Mutational analysis of a minibinder designed against Nup50

The target is nuclear pore complex protein Nup50.

Target sequence: MEREETDEPPKVDVKEVKEDDAFYSKKCKLFYKKDSEFKEKGVGTLHLKKSNDDKVQLLIRADTNLGHILLNILLQASLHVSRLGKNNVMVVCVPNPPVDEKNPSSPVPLLIRVKTSEDADQLHQLLEEKKA

Starting binder sequence: QEPKLNDDEPAILIFKVLPDGNLVVRMEAKTEEYYQMPMEMFLRILDEVDERNGGFGTAEEVMEYLQ

A model of the two together, with the target as the first chain:
């Protein structure tokens, strides 16, 4: 009986920055307010991850090869979260990294767009639940 | 018309909320054109462009839709 073998080269994936310990992940586009205008910051993936001490981290990484951080905050009970339109969630927080070097500790409105209204509902509900 | 900005810069979508609640929508660094519209109209346009694109539309795609 002949043995059948598959000889293919190893798969080489482009390295991704993964958040394997995230309990929620969703593609999004982020805008931030600066100088009385909302400016597009980038397209990326939003992750919610448990941190130490039962806190939840909200992390958005750009969908570039470097996966640079667009937003990295811990959810707090004071976080303002609301729906805007069909596919958007508005949050107001002190952003990290800062978006305004002159006012790095001031809360900034951020607009998070997702692909569907169901995704926006889910994100809104998760943020409200987990910010406590 | 104001001078055209450097073509090497990436297009960035910008919107400003006016005191009356309408938006001014423009691209930073590419052109001087802008459009004014109610917030709900802008959000629907973003949704339409994203649906056509099968993903998040670019600033240029949004501005082209507005023409």

All structures and effects on binding are computed with a model rather than measured.

In round 1, L43A/E51F is predicted to be strongly deleterious, and the starting design remains the baseline. In the binder's first helix, L43 rests against target L84, while E51 only grazes target K86. The variant cannot be placed reliably, perhaps because alanine shrinks a hydrophobic contact while phenylalanine replaces a charge near a lysine.

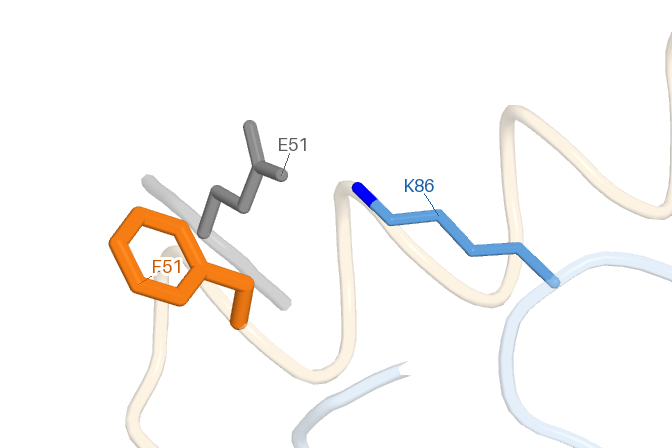
E51F laid onto the baseline pose, with the old side chain in gray, the new one in orange and target K86 in blue. Throughout, dashed lines are the polar contacts of just the one model drawn; the text counts only contacts that most of the models share.

Round 2 introduces L13Y/L46K/F56V, and the modelled interface deteriorates sharply. In the baseline, L13 contacts target F31 and E40, L46 lies against target R113, and the loop residue F56 nestles among target K27, C28, K29, V43, R113, V114 and K115. No dependable pose emerges. Valine may underfill the F56 site, and lysine may repel target R113.

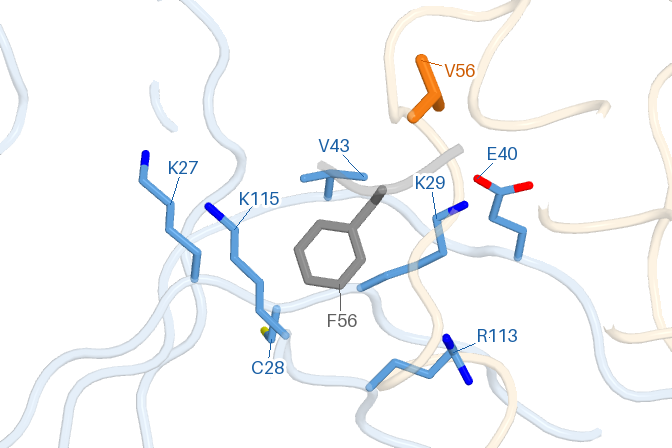
F56V on the baseline pose, among target K27, C28, K29, V43, R113 and K115.

I14V/N22F, in round 3, is expected to help and becomes the baseline. On the binder's first strand, V14 keeps the contacts of isoleucine with target E37 and K39, while nearby F15 loses touch with target L111. Position 22, on the second strand, has no stable target contact before or after. These contacts do not explain the gain.

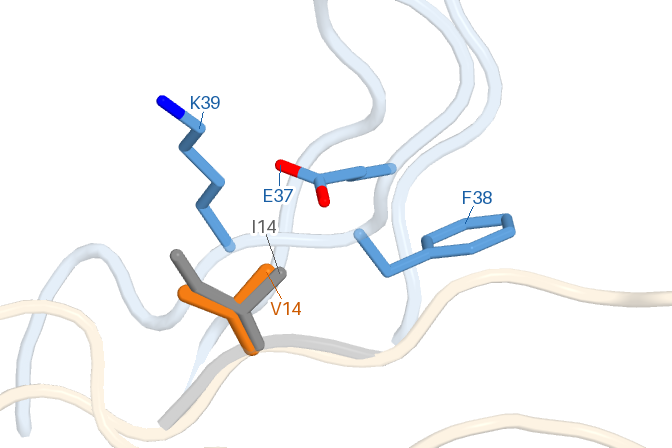
I14V beside target E37, F38 and K39.

In round 4, F15V/D47T is expected to hurt considerably. Baseline F15 lies against target F31 and F38 and pairs with the F38 backbone, while D47 forms a hydrogen bond to target N87 and a salt bridge with R113. The variant has no reliable placement, plausibly because it gives up both aromatic packing and a complementary charge.

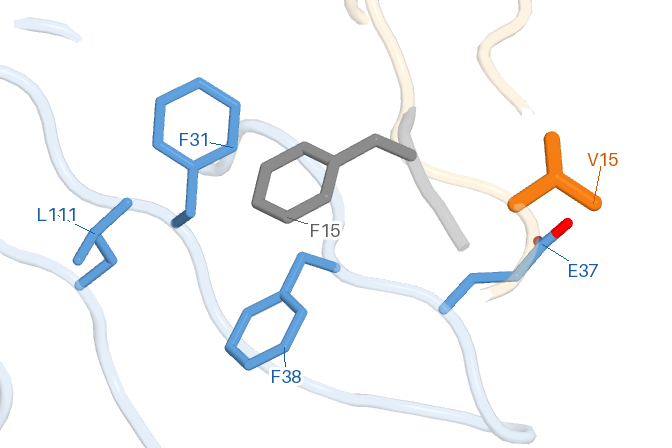
F15V on the baseline pose, with target F31, E37, F38 and L111.

Round 5 tests I12V/V14I, which is predicted to be neutral and is not retained. Binder position 12 still touches target E40, and position 14 still touches target E37 and K39. These strand positions appear to accept either β-branched residue.

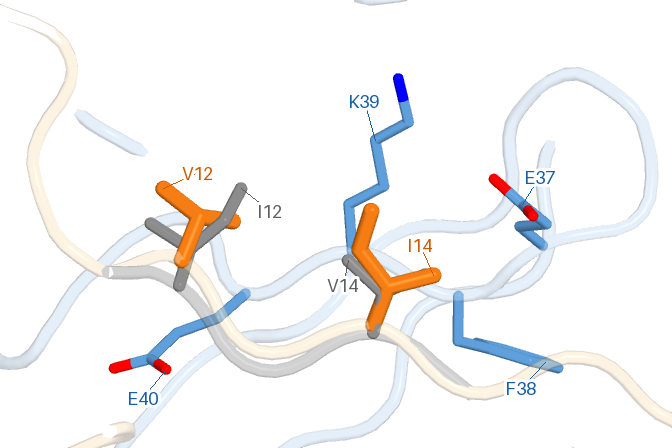
I12V and V14I alongside target E37, F38, K39 and E40.

With V14I/E28A/L46I in round 6, the modelled interface deteriorates markedly. Positions 14 and 46 keep their partners, but alanine removes the salt bridge from second-strand E28 to target K39, and binder L43 loses contact with target L84. Since V14I is tolerated in round 5, the lost charge or the β-branched isoleucine in the helix is the likelier cause.

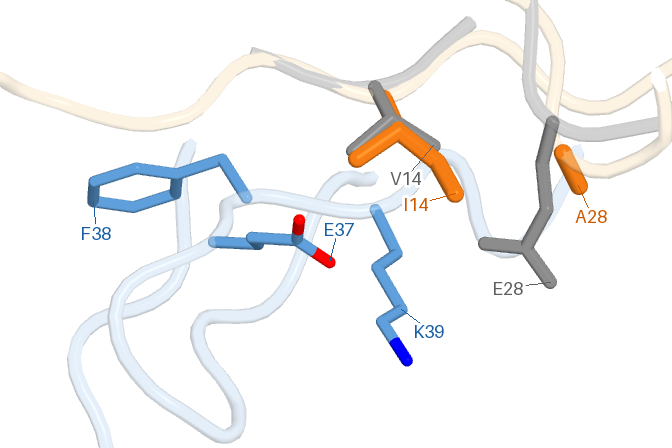
V14I and E28A near target E37, F38 and K39.

The round 7 pair, L13I/M41I, is predicted to be highly deleterious. I13 preserves the backbone hydrogen bonds to target E40 but loses leucine's contact with target F31, and binder V14 separates from target E37. Helix position 41 has no persistent target contact in either form. Leucine's shape may be needed to reach F31, although an effect of M41I on the fold cannot be excluded.

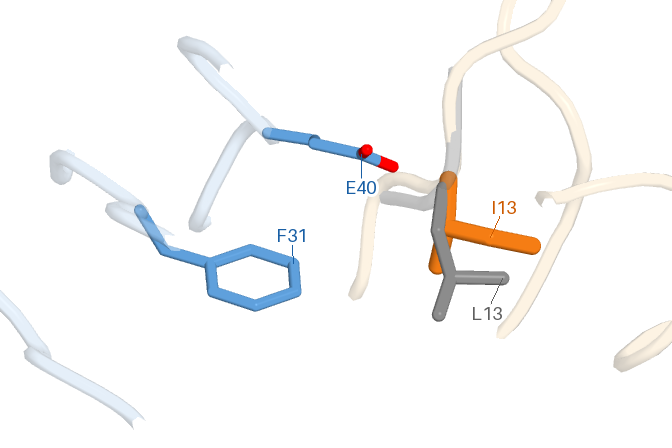
L13I with target F31 and E40.

Round 8 combines I12N/V14I/D47W and is expected to hurt greatly. The model finds no convincing arrangement for this variant. Tryptophan cannot reproduce the salt bridge from D47 to target R113, and asparagine, which favors strands less than isoleucine does, may disturb the packing of position 12 against target E40.

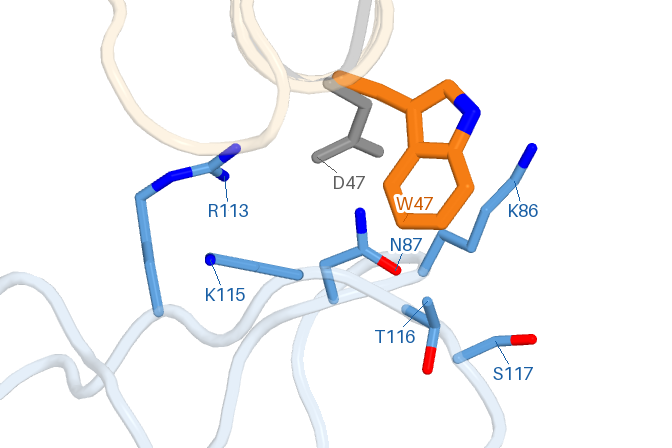
D47W on the baseline pose, near target K86, N87, R113 and K115.

For L13A/V14I in round 9, the prediction is again strongly deleterious, and the binder's placement is uncertain. Given the earlier tolerance of V14I, the probable cause is that alanine is too short to reach target F31, consistent with round 7.

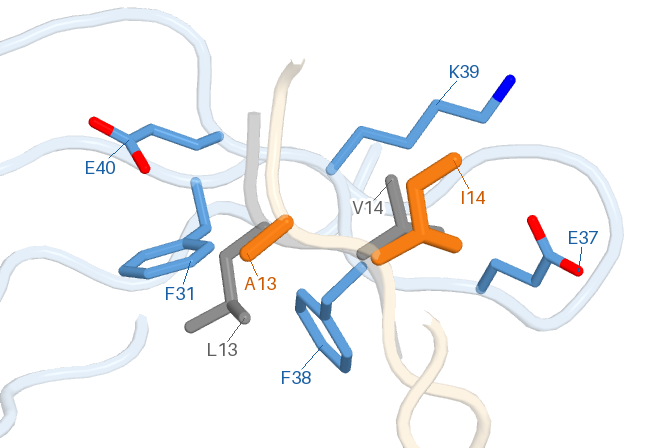
L13A and V14I on the baseline pose, with target F31 and E37 to E40.

In round 10, K4R/L46R makes the modelled interface deteriorate severely. Binder K4 sits in a loop with no lasting target contact, whereas L46 leans on target R113. No trustworthy pose is obtained, and as in round 2, a positive charge facing that arginine is a plausible liability.

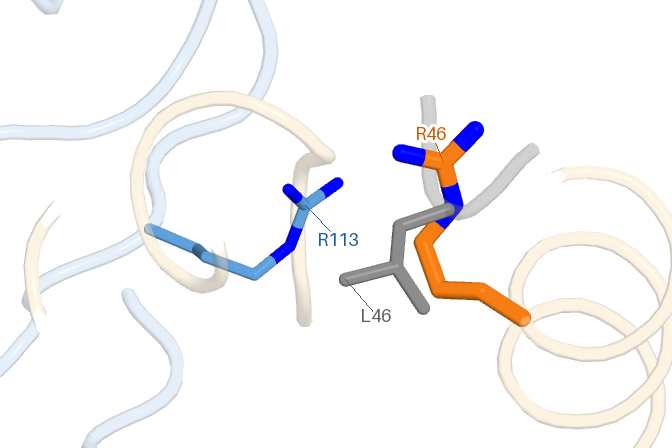
L46R on the baseline pose, next to target R113.

Round 11 brings E60K/E61D, which is predicted to be beneficial and joins I14V/N22F in the baseline. Both positions lie in the binder's second helix, and neither engages the target steadily before or after mutation. The binder becomes less negative, but the contacts offer no explanation.

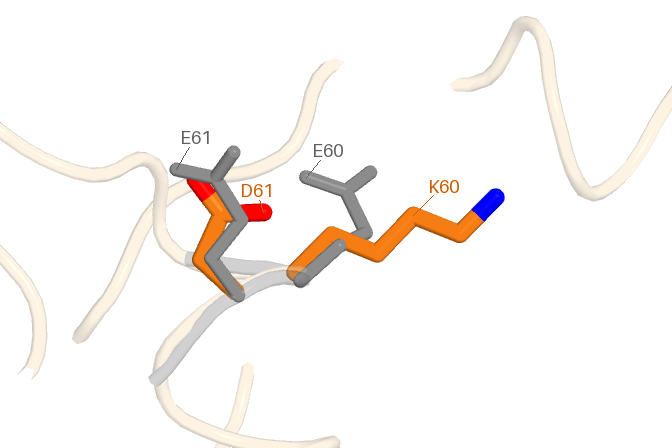
E60K and E61D, with no target residue close enough to draw.

V17Y/E28Y/L46W is expected to hurt substantially in round 12. Y17 keeps valine's contact with target F38. W46 retains target R113 and adds a backbone hydrogen bond to it, along with packing against target F31 and L111. However, Y28 forfeits the salt bridge to target K39, and binder D47 loses its hydrogen bond to target N87. The added bulk apparently fails to offset these polar losses.

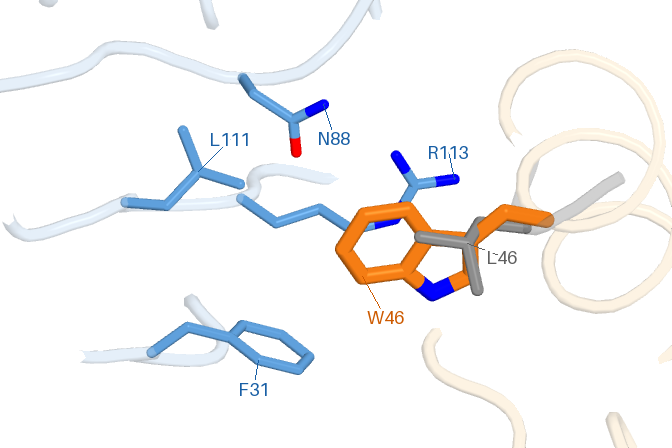
L46W among target F31, N88, L111 and R113.

In round 13, V14L/K16A/F56R is predicted to be very deleterious. Baseline V14 touches target K39, K16 touches target S36 and E37, and F56 occupies a site lined by target lysines and R113. The variant cannot be positioned with confidence. Arginine probably suits those basic surroundings poorly, though the strand mutations may contribute.

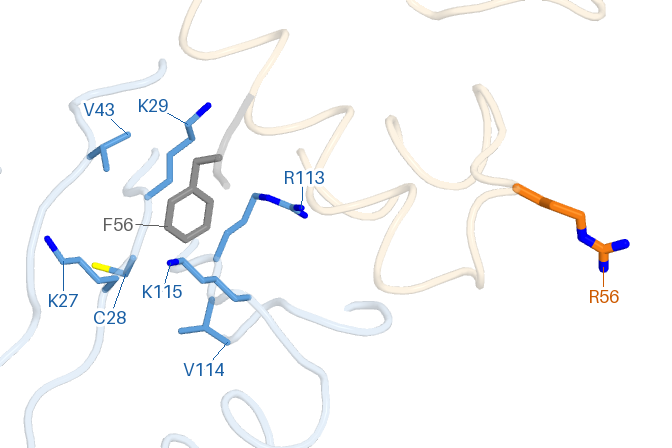
F56R on the baseline pose, among target K27, C28, K29, V43 and R113 to K115.

Round 14 tests N6T/M63L, and the modelled interface deteriorates steeply. Neither loop position 6 nor second-helix position 63 makes a stable target contact in either design, so the contacts leave this result unexplained.

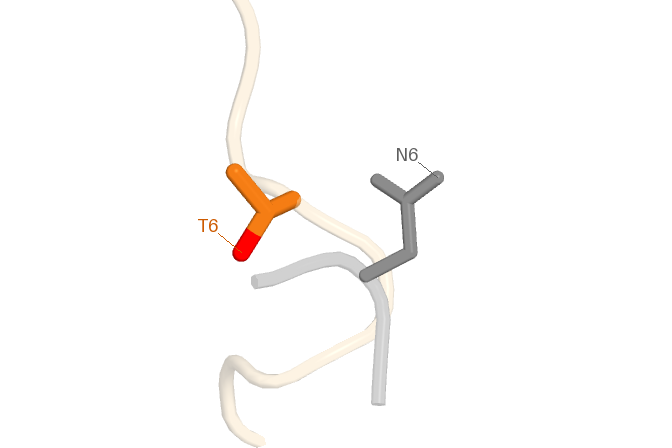
N6T, with no target residue near enough to show.

The mutations of round 15, F15W/L46M, are expected to hurt badly. W15 keeps the contacts of phenylalanine with target F31 and F38 and adds L111, while M46 keeps target R113 and adds F31. The contacts do not account for the decline, but as in round 12, touching more of the target is no guarantee of a better prediction.

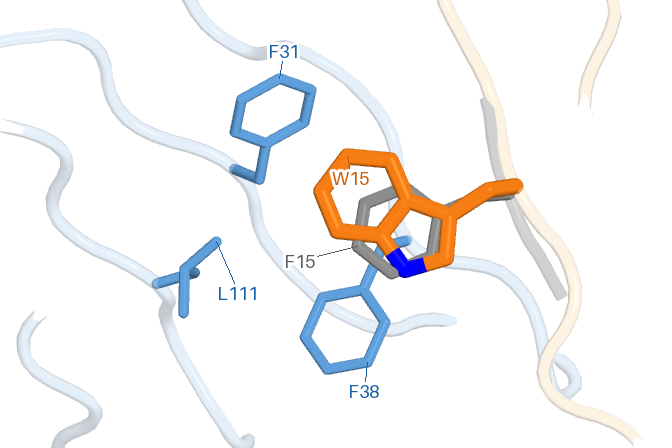
F15W against target F31, F38 and L111.

With K4E/K16R/P38L in round 16, the modelled interface improves, and the variant becomes the baseline. R16 forms a salt bridge with target E37, replacing lysine's packing against target S36 and E37. Positions 4 and 38 of the binder still lack steady target contacts, although replacing proline may stabilize the first helix. The pose also shifts: binder I12 leaves target E40, L13 loses target F31 and its backbone pairing with E40, and binder F22 now lies against target E40, K41 and G42. No single mutation can be credited.

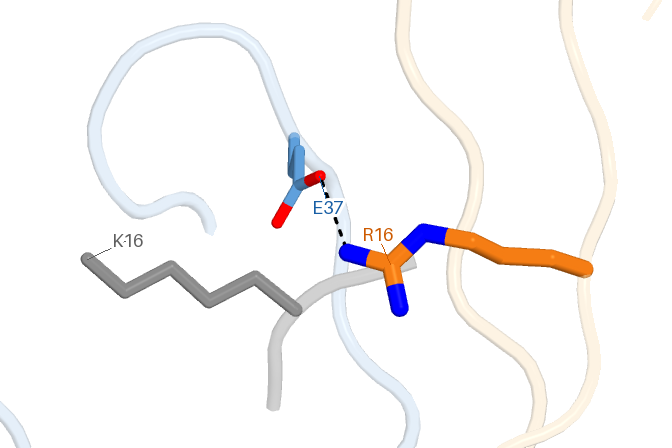
K16R with target E37, the old binder laid onto the new pose.

The best design carries K4E/I14V/K16R/N22F/P38L/E60K/E61D. It is predicted to be far better than the starting design, and its interface is modelled with confidence.

Final binder sequence: QEPELNDDEPAILVFRVLPDGFLVVRMEAKTEEYYQMLMEMFLRILDEVDERNGGFGTAKDVMEYLQ

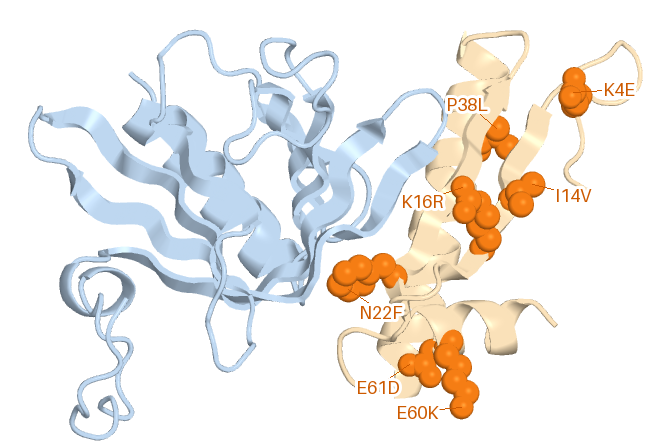
The final complex, with the target in pale blue, the binder in pale orange and side chains that differ from the start as orange spheres.

Overall, the predictions favor a binder strand that pairs with the target backbone at S36, F38 and E40. In the final pose, the second strand takes over strand pairing from the first, using M27, V25 and L23, respectively. Binder L23 also supplies a leucine against target F31, as L13 does earlier. Hydrophobic F22 and V24 flank it, and positively charged R16 complements target E37.

On the binder's first helix, hydrophobic M39, F42, L43 and L46 cover the patch formed by target F31, F38, L84 and L111. Acidic D47 and D50 pair with target R113, and Y35 forms a hydrogen bond to target K33. In the following loop, aromatic F56 sits between target K27 to K29 and R113 to K115, while the G57 backbone bonds to target K29.

The predictions disfavor positive charge at binder positions 46 and 56, loss of the F56 ring or the D47 charge and, in the earlier pose, replacement of L13, F15 or E28. Every variant that replaces L46 fares much worse, even with another hydrophobic residue. Because all variants combine mutations, these preferences at individual positions remain inferences.